The target is a DUF600 family protein from Gammaproteobacteria.

Target sequence: MDMTIDDVYAGIGQQIADAISDDWSEAWLFVEFFEDAANFKGEYNSNSERKFFKVGYKAYKSFKKLYEITTEGESNRWNRAKFTLYPTGKFNINFEWDQDLADEIAANS

Starting nanobody (VHH) sequence: QLQLVESGGGLVQAGGSMRLSCAASRNISDLGMGWHRQAPGKQRELVAKIGLTFTKYADSVKGRFTISRDNTKNTVYLQMNSLKVEDTAVYYCAAQGDTGTDYYWGQGTQVTVSS

All structures and effects described here are computed predictions, and real binding may differ.

Mutating binder Gly51 to Val in CDR2 and Gln96 to Trp in CDR3 is expected to weaken binding. Both add hydrophobic bulk, but neither the starting nanobody nor this variant can be placed reliably on the target, so no contact explains the loss. The starting sequence remains the working design, the one on which the next variant is built.

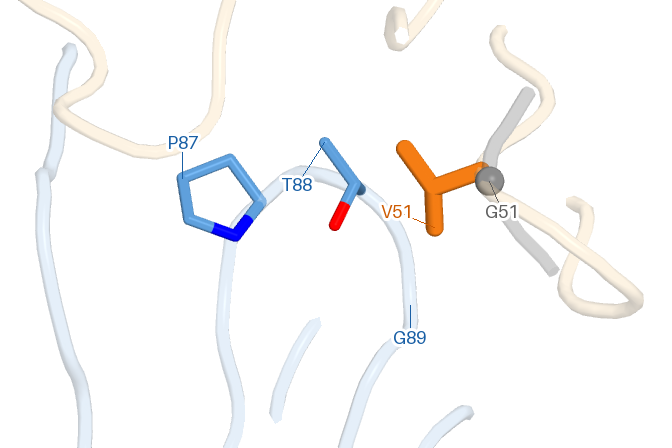
Binder Gly51 to Val is shown with target Pro87, Thr88 and Gly89, with the old side chain gray, the new one orange and target residues blue. Throughout, dashed lines are the polar contacts of just the one model drawn; the text counts only contacts that most of the models share.

For Lys56 to Arg in CDR2 with Asp98 to Trp in CDR3, predicted affinity declines from the working design. One mutation keeps a positive charge, while the other trades a negative charge for a large ring. The binding geometry stays uncertain, and neither is kept.

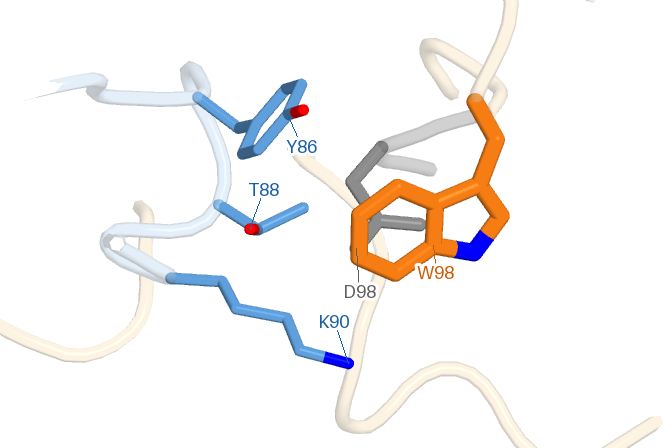
Binder Asp98 to Trp is shown with target Tyr86, Thr88 and Lys90.

The variant with Thr55 to Ile in CDR2 and Gln96 to Arg shows about the same predicted binding. It does take up a defined pose: the backbone of Ile55 hydrogen bonds to target Gln14, while Arg96 forms a salt bridge with target Asp23 and rests against target Pro87. Plausible contacts alone do not make a better design, and the pair is set aside.

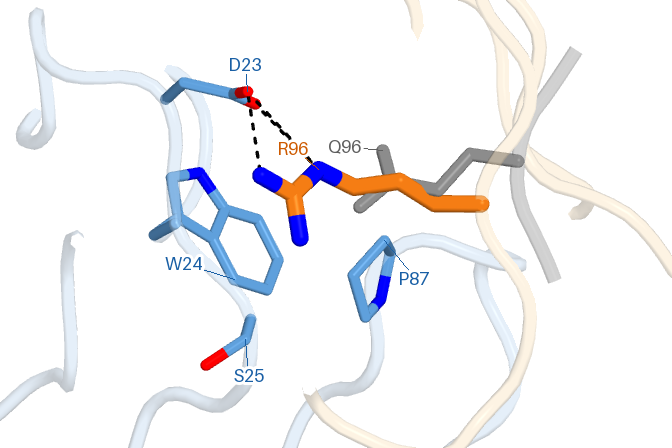
Binder Gln96 to Arg is shown with target Asp23, Trp24, Ser25 and Pro87.

In the model, Leu31 to Val in CDR1 with Tyr103 to Lys in CDR3 appears to leave the nanobody worse at binding. These shorten a hydrophobic side chain and replace a ring with a charge. With no dependable pose the cause is unclear, and both are dropped.

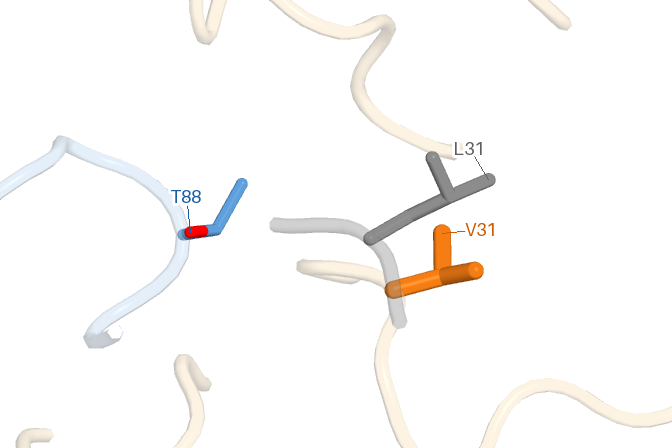
Binder Leu31 to Val is shown with target Thr88.

Gly32 to Gln in CDR1 is expected to weaken binding. It adds a polar side chain where there was none, but the nanobody has no settled position in which to identify a partner for it. The working design is unchanged.

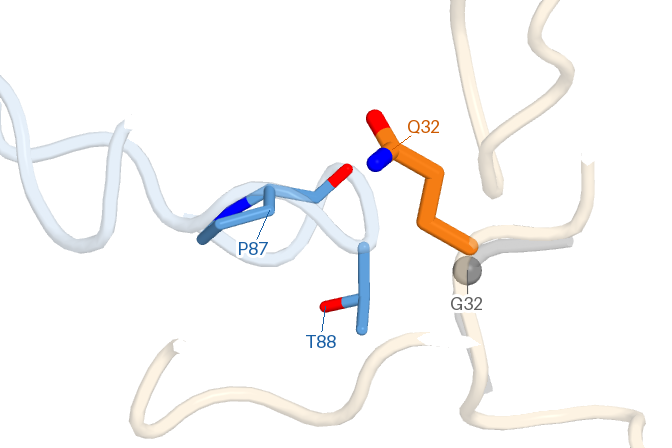
Binder Gly32 to Gln is shown with target Pro87 and Thr88.

For Phe54 to Leu in CDR2, predicted affinity falls below that of the working design. This single mutation suggests that the aromatic ring is useful, although the placement is too uncertain to say how. Phe54 stays.

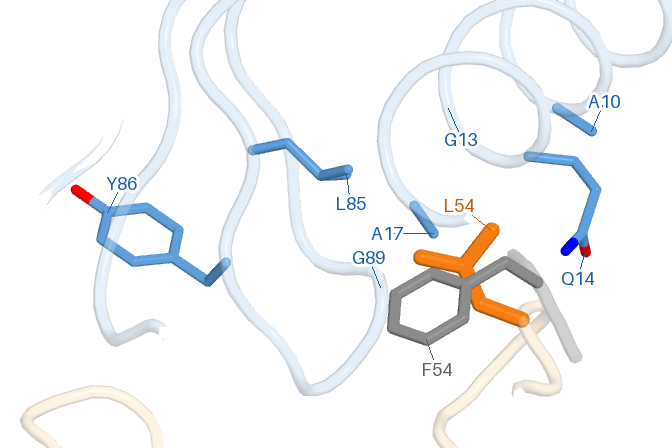
Binder Phe54 to Leu is shown with target residues including Gln14, Ala17, Leu85 and Gly89.

The Gly51 to Arg variant shows reduced predicted binding and is discarded. Like the earlier valine, arginine may be too bulky here, but there is no trustworthy pose against which to check that idea.

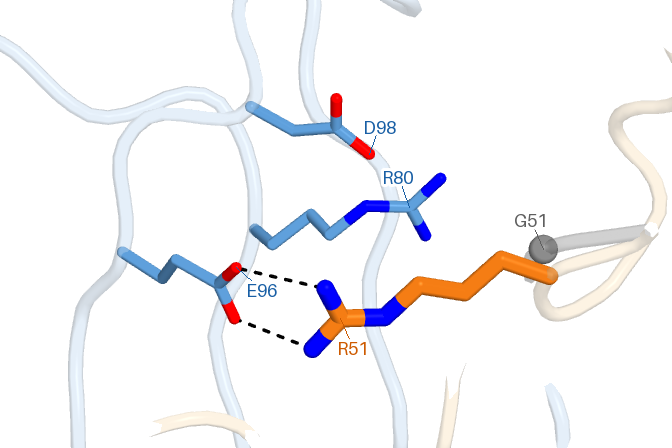
Binder Gly51 to Arg is shown with target Arg80, Glu96 and Asp98, with the old binder laid onto the new pose.

In the model, Gly51 to Ala and Thr53 to Ile in CDR2, together with Gln96 to Arg, appear to leave the nanobody far better at binding. The pose is now well defined. The methyl group of Ala51 sits against target Thr88, and Ile53 meets a hydrophobic patch formed by target Ala10, on a helix, and Leu85, Gly89 and Phe91, on strands. Arg96 forms a salt bridge with target Asp23, hydrogen bonds to the backbone of target Trp24 and lies against target Pro87.

Arg96 brought no gain when paired with Ile55, which suggests that the new nonpolar contacts matter, though no variant separates the three mutations. All three enter the working design.

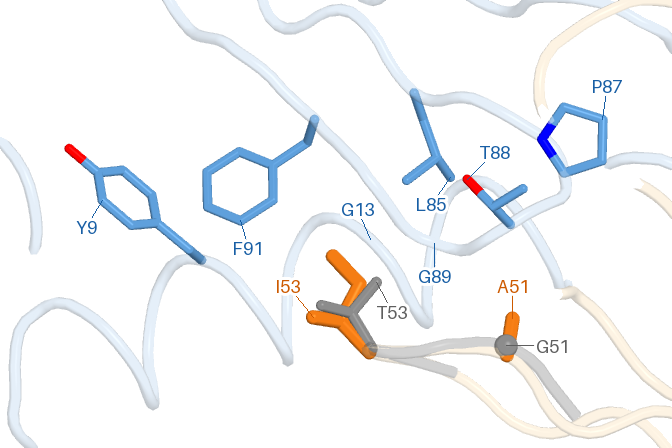
Binder Thr53 to Ile and Gly51 to Ala are shown with target residues including Leu85, Thr88, Gly89 and Phe91.

Leu31 to Tyr with Gly97 to Thr in CDR3 is expected to improve binding. Both positions only graze target Thr88, before and after, so the benefit may be indirect. Binder Asp98 gives up its contact and salt bridge with target Lys90, settles against target Tyr86 and Thr88, and gains a hydrogen bond to the Thr88 backbone. Binder Phe54 also loses contact with target Pro87. The loops may simply be better seated, and both mutations are carried forward.

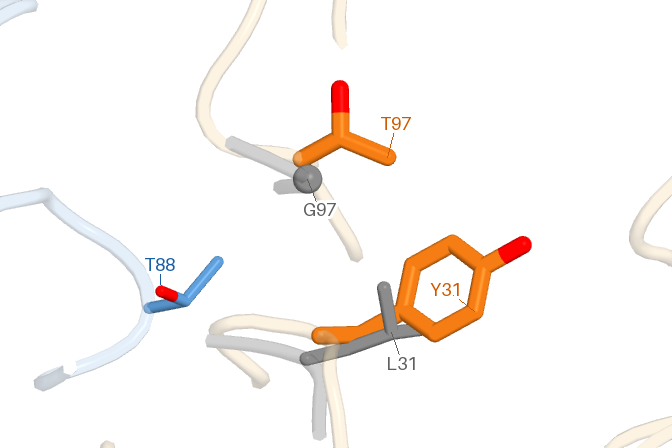
Binder Gly97 to Thr and Leu31 to Tyr are shown with target Thr88.

For Lys49 to Arg in CDR2 with Asp98 to Glu, predicted affinity declines. Lys49 only brushes target Trp24, whereas Arg49 makes a salt bridge with target Asp23. Glu98 makes another with target Lys90, but loses the aspartate's fit against target Tyr86 and Thr88 and its hydrogen bonds to Thr88. Surface salt bridges compete with water, and these may not repay the loss of that close fit. Neither mutation is kept.

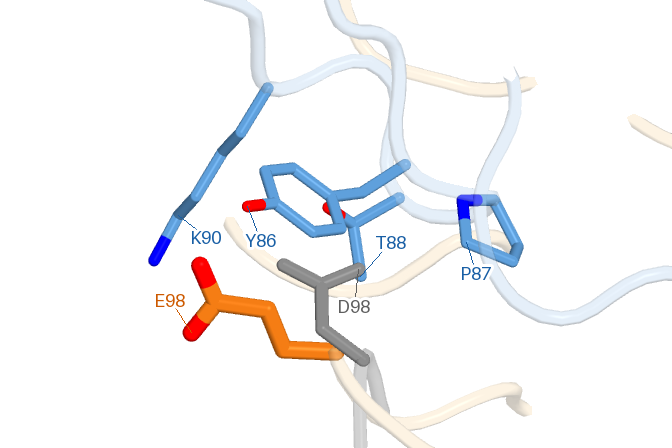
Binder Asp98 to Glu is shown with target Tyr86, Pro87, Thr88 and Lys90.

The variant with Gly32 to Ala, Phe54 to Leu and, in CDR3, Thr101 to Ser shows greatly reduced predicted binding. Positions 32 and 101 have little contact with the target in either form. Phe54, however, spans target Gln14, Ala17, Trp24, Leu85 and Gly89, and leucine loses Gln14 and Trp24 while picking up Gly13. Binder Ile53 also parts from target Leu85, and binder Asp30 from target Lys90. The missing ring is a likely contributor, and all three mutations are dropped.

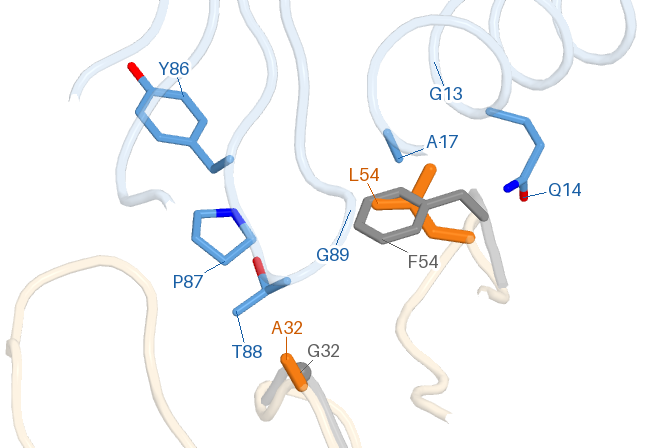
Binder Phe54 to Leu and Gly32 to Ala are shown with target residues including Gln14, Ala17, Pro87 and Thr88.

In the model, Tyr31 to Ser with Lys56 to Phe appears to make binding worse. Lys56 donates hydrogen bonds to the backbone of target Ala17 and Ile20, near the end of a helix, where free carbonyls suit a positive group. Phenylalanine cannot do this and leans on target Ser21 instead. Position 31 stays peripheral, but binder Asp98 loses its contact with target Tyr86 and its bond to the target Thr88 backbone. Either mutation could be responsible, and neither is retained.

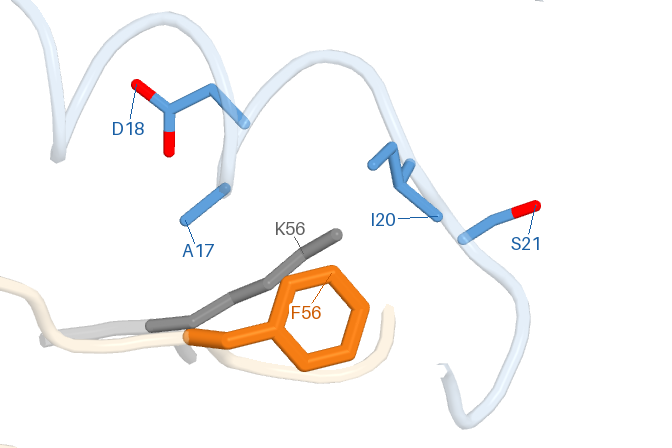
Binder Lys56 to Phe is shown with target Ala17, Asp18, Ile20 and Ser21.

Gly32 to Gln, made on the current working design, is expected to improve binding. Where glycine hardly reaches target Pro87 and Thr88, glutamine presses against Pro87 and hydrogen bonds to its backbone. Binder Asp98 gains contact with that proline too, and Gln32 is kept. The same mutation was unfavorable in the starting sequence, probably because its value depends on the intervening mutations holding the nanobody in place.

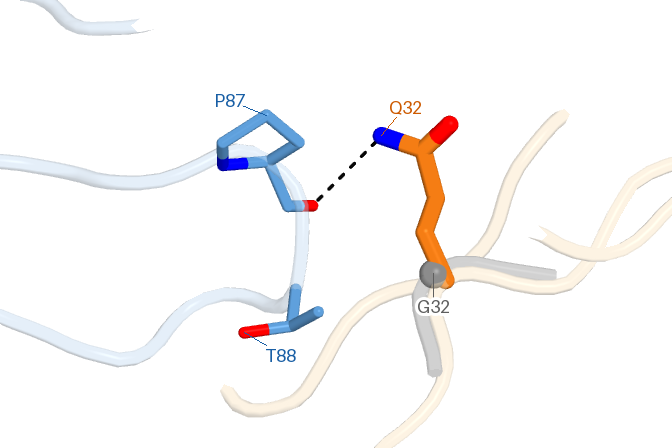
Binder Gly32 to Gln is shown with target Pro87 and Thr88.

For Leu52 to Asn in CDR2, predicted affinity stays about level with the working design. Both residues contact target Thr88 and Gly89 and share a backbone-to-backbone hydrogen bond with Thr88. Asparagine adds another bond to that backbone, but both it and binder Asp30 lose touch with target Lys90. The gain and losses may cancel, and Leu52 stays.

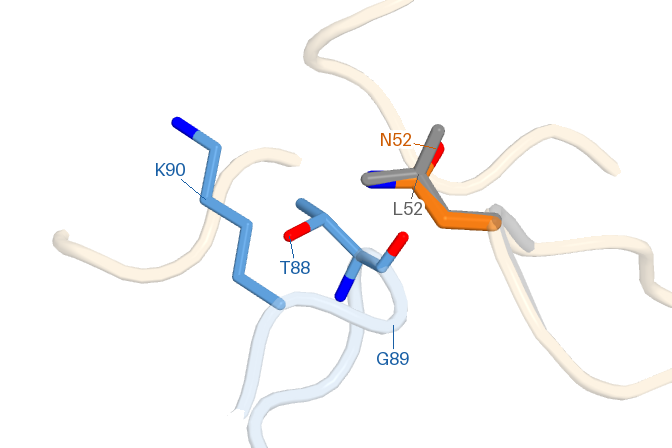
Binder Leu52 to Asn is shown with target Thr88, Gly89 and Lys90.

The Asp98 to Asn variant shows reduced predicted binding. Asparagine keeps the same packing against target Tyr86, Pro87 and Thr88 and the same hydrogen bonds, so the contacts do not explain the decline. The negative charge may help at a distance, perhaps through target Lys90. Asp98 is retained.

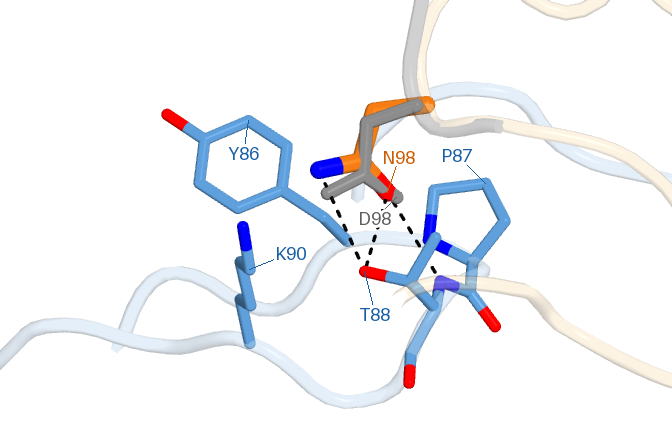
Binder Asp98 to Asn is shown with target Tyr86, Pro87, Thr88 and Lys90.

In the model, Lys49 to Thr, Phe54 to Leu and Tyr103 to His appear to leave the nanobody far worse at binding. Position 49 has only glancing contacts to lose, but Leu54 again fails to reach target Gln14 and Trp24. Tyr103 lies against target Asp23 and hydrogen bonds to it, whereas the shorter histidine finds no lasting partner. Binder Gln32 also loses its bond to target Pro87, and Ile53 its contact with target Leu85. These losses probably add up, and the variant is discarded.

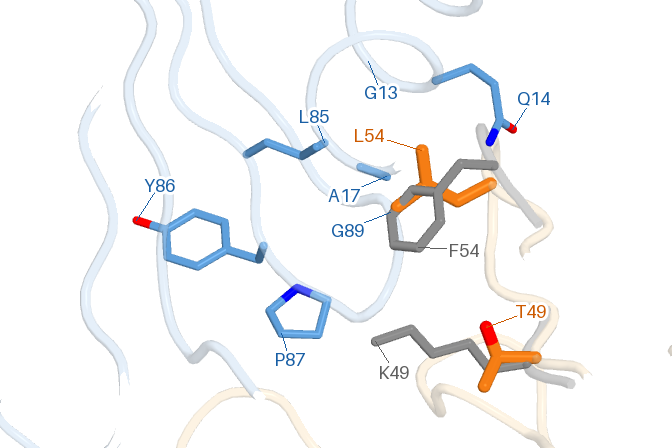
Binder Phe54 to Leu and Lys49 to Thr are shown with target residues including Gln14, Ala17, Leu85 and Pro87.

Combining Asp30 to Ser in CDR1, Lys56 to Pro and Asp98 to Pro is expected to weaken binding greatly. In the working design, Asp30 touches target Lys90, Lys56 bonds to the backbone of target Ala17, Asp18 and Ile20, and Asp98 bonds to target Thr88. The variant can no longer be placed reliably. Proline lacks those polar groups and restricts the backbone, so it may also distort both loops. None of the three is kept.

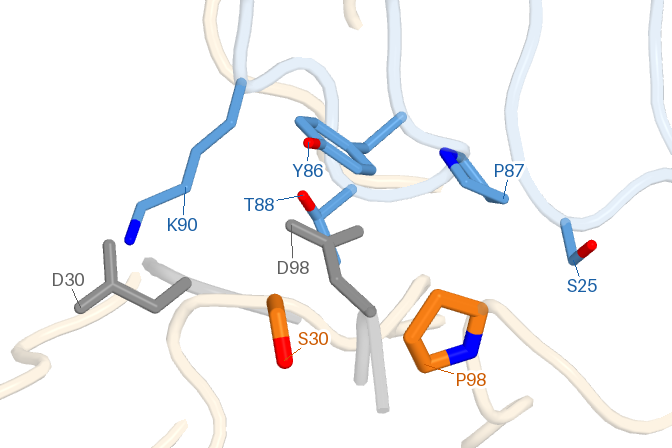
Binder Asp98 to Pro and Asp30 to Ser are shown with target Ser25, Tyr86, Pro87, Thr88 and Lys90.

For Phe54 to Val, Arg96 to Thr and Asp98 to Glu, predicted affinity falls far below the working design, and the pose again becomes uncertain. The variant removes the ring that bridges the target's helix and strands, takes away the charge paired with target Asp23, and lengthens the side chain fitted to target Thr88. Their separate costs are unknown, and all are rejected.

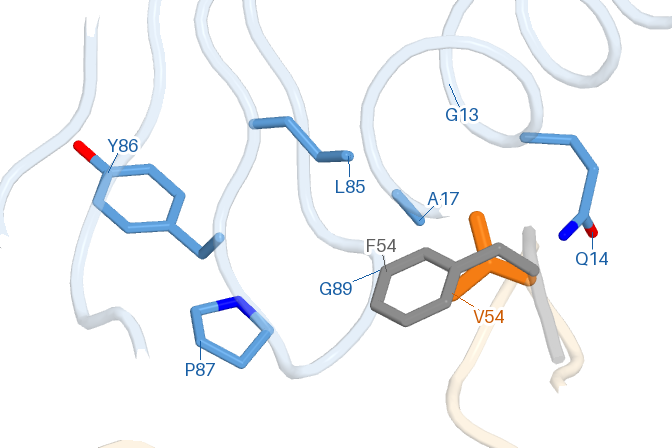
Binder Phe54 to Val is shown with target residues including Gln14, Ala17, Leu85 and Gly89.

The best design overall carries Leu31 to Tyr, Gly32 to Gln, Gly51 to Ala, Thr53 to Ile, Gln96 to Arg and Gly97 to Thr. It has a confidently modelled interface and is predicted to bind far better than the starting nanobody.

Final sequence: QLQLVESGGGLVQAGGSMRLSCAASRNISDYQMGWHRQAPGKQRELVAKIALIFTKYADSVKGRFTISRDNTKNTVYLQMNSLKVEDTAVYYCAARTDTGTDYYWGQGTQVTVSS

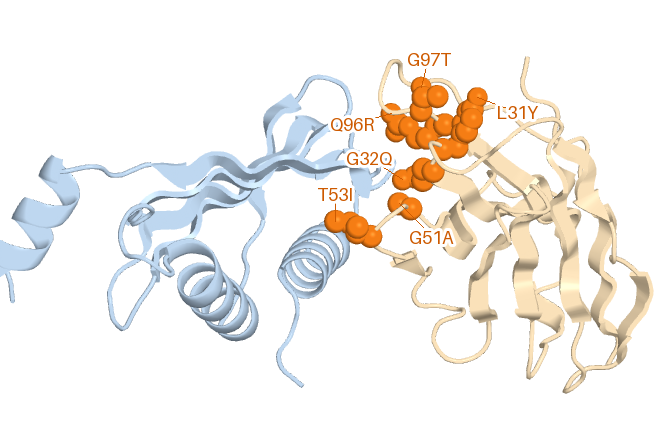
The whole final complex is shown with the target pale blue, the binder pale orange and the side chains that differ from the start as orange spheres.

Against this target, the predictions favor a CDR2 that lays nonpolar side chains across the meeting of helix and strands: a small alanine at binder position 51, isoleucine at 53 and an aromatic phenylalanine at 54. Binder positions 52 and 55 hydrogen bond through their backbones and seem more tolerant of change.

Around that patch, they favor polar groups with the reach to meet specific partners. Binder Lys56 bonds to the target backbone at the helix end, while Arg96 and Tyr103 engage target Asp23. Once the pose is established, Gln32 bonds to the backbone of target Pro87, and a short, negatively charged Asp98 fits target Thr88. Binder Tyr31 and Thr97 are favored as a pair, possibly for shaping the loops.

The predictions argue against shrinking binder Phe54 or neutralizing Asp98, and more tentatively against bulk at position 51. Variants that lengthen Asp98, put proline at 56 and 98, or trade hydrogen bonds for an extra ring or salt bridge also fare worse, though that evidence comes from combined mutations.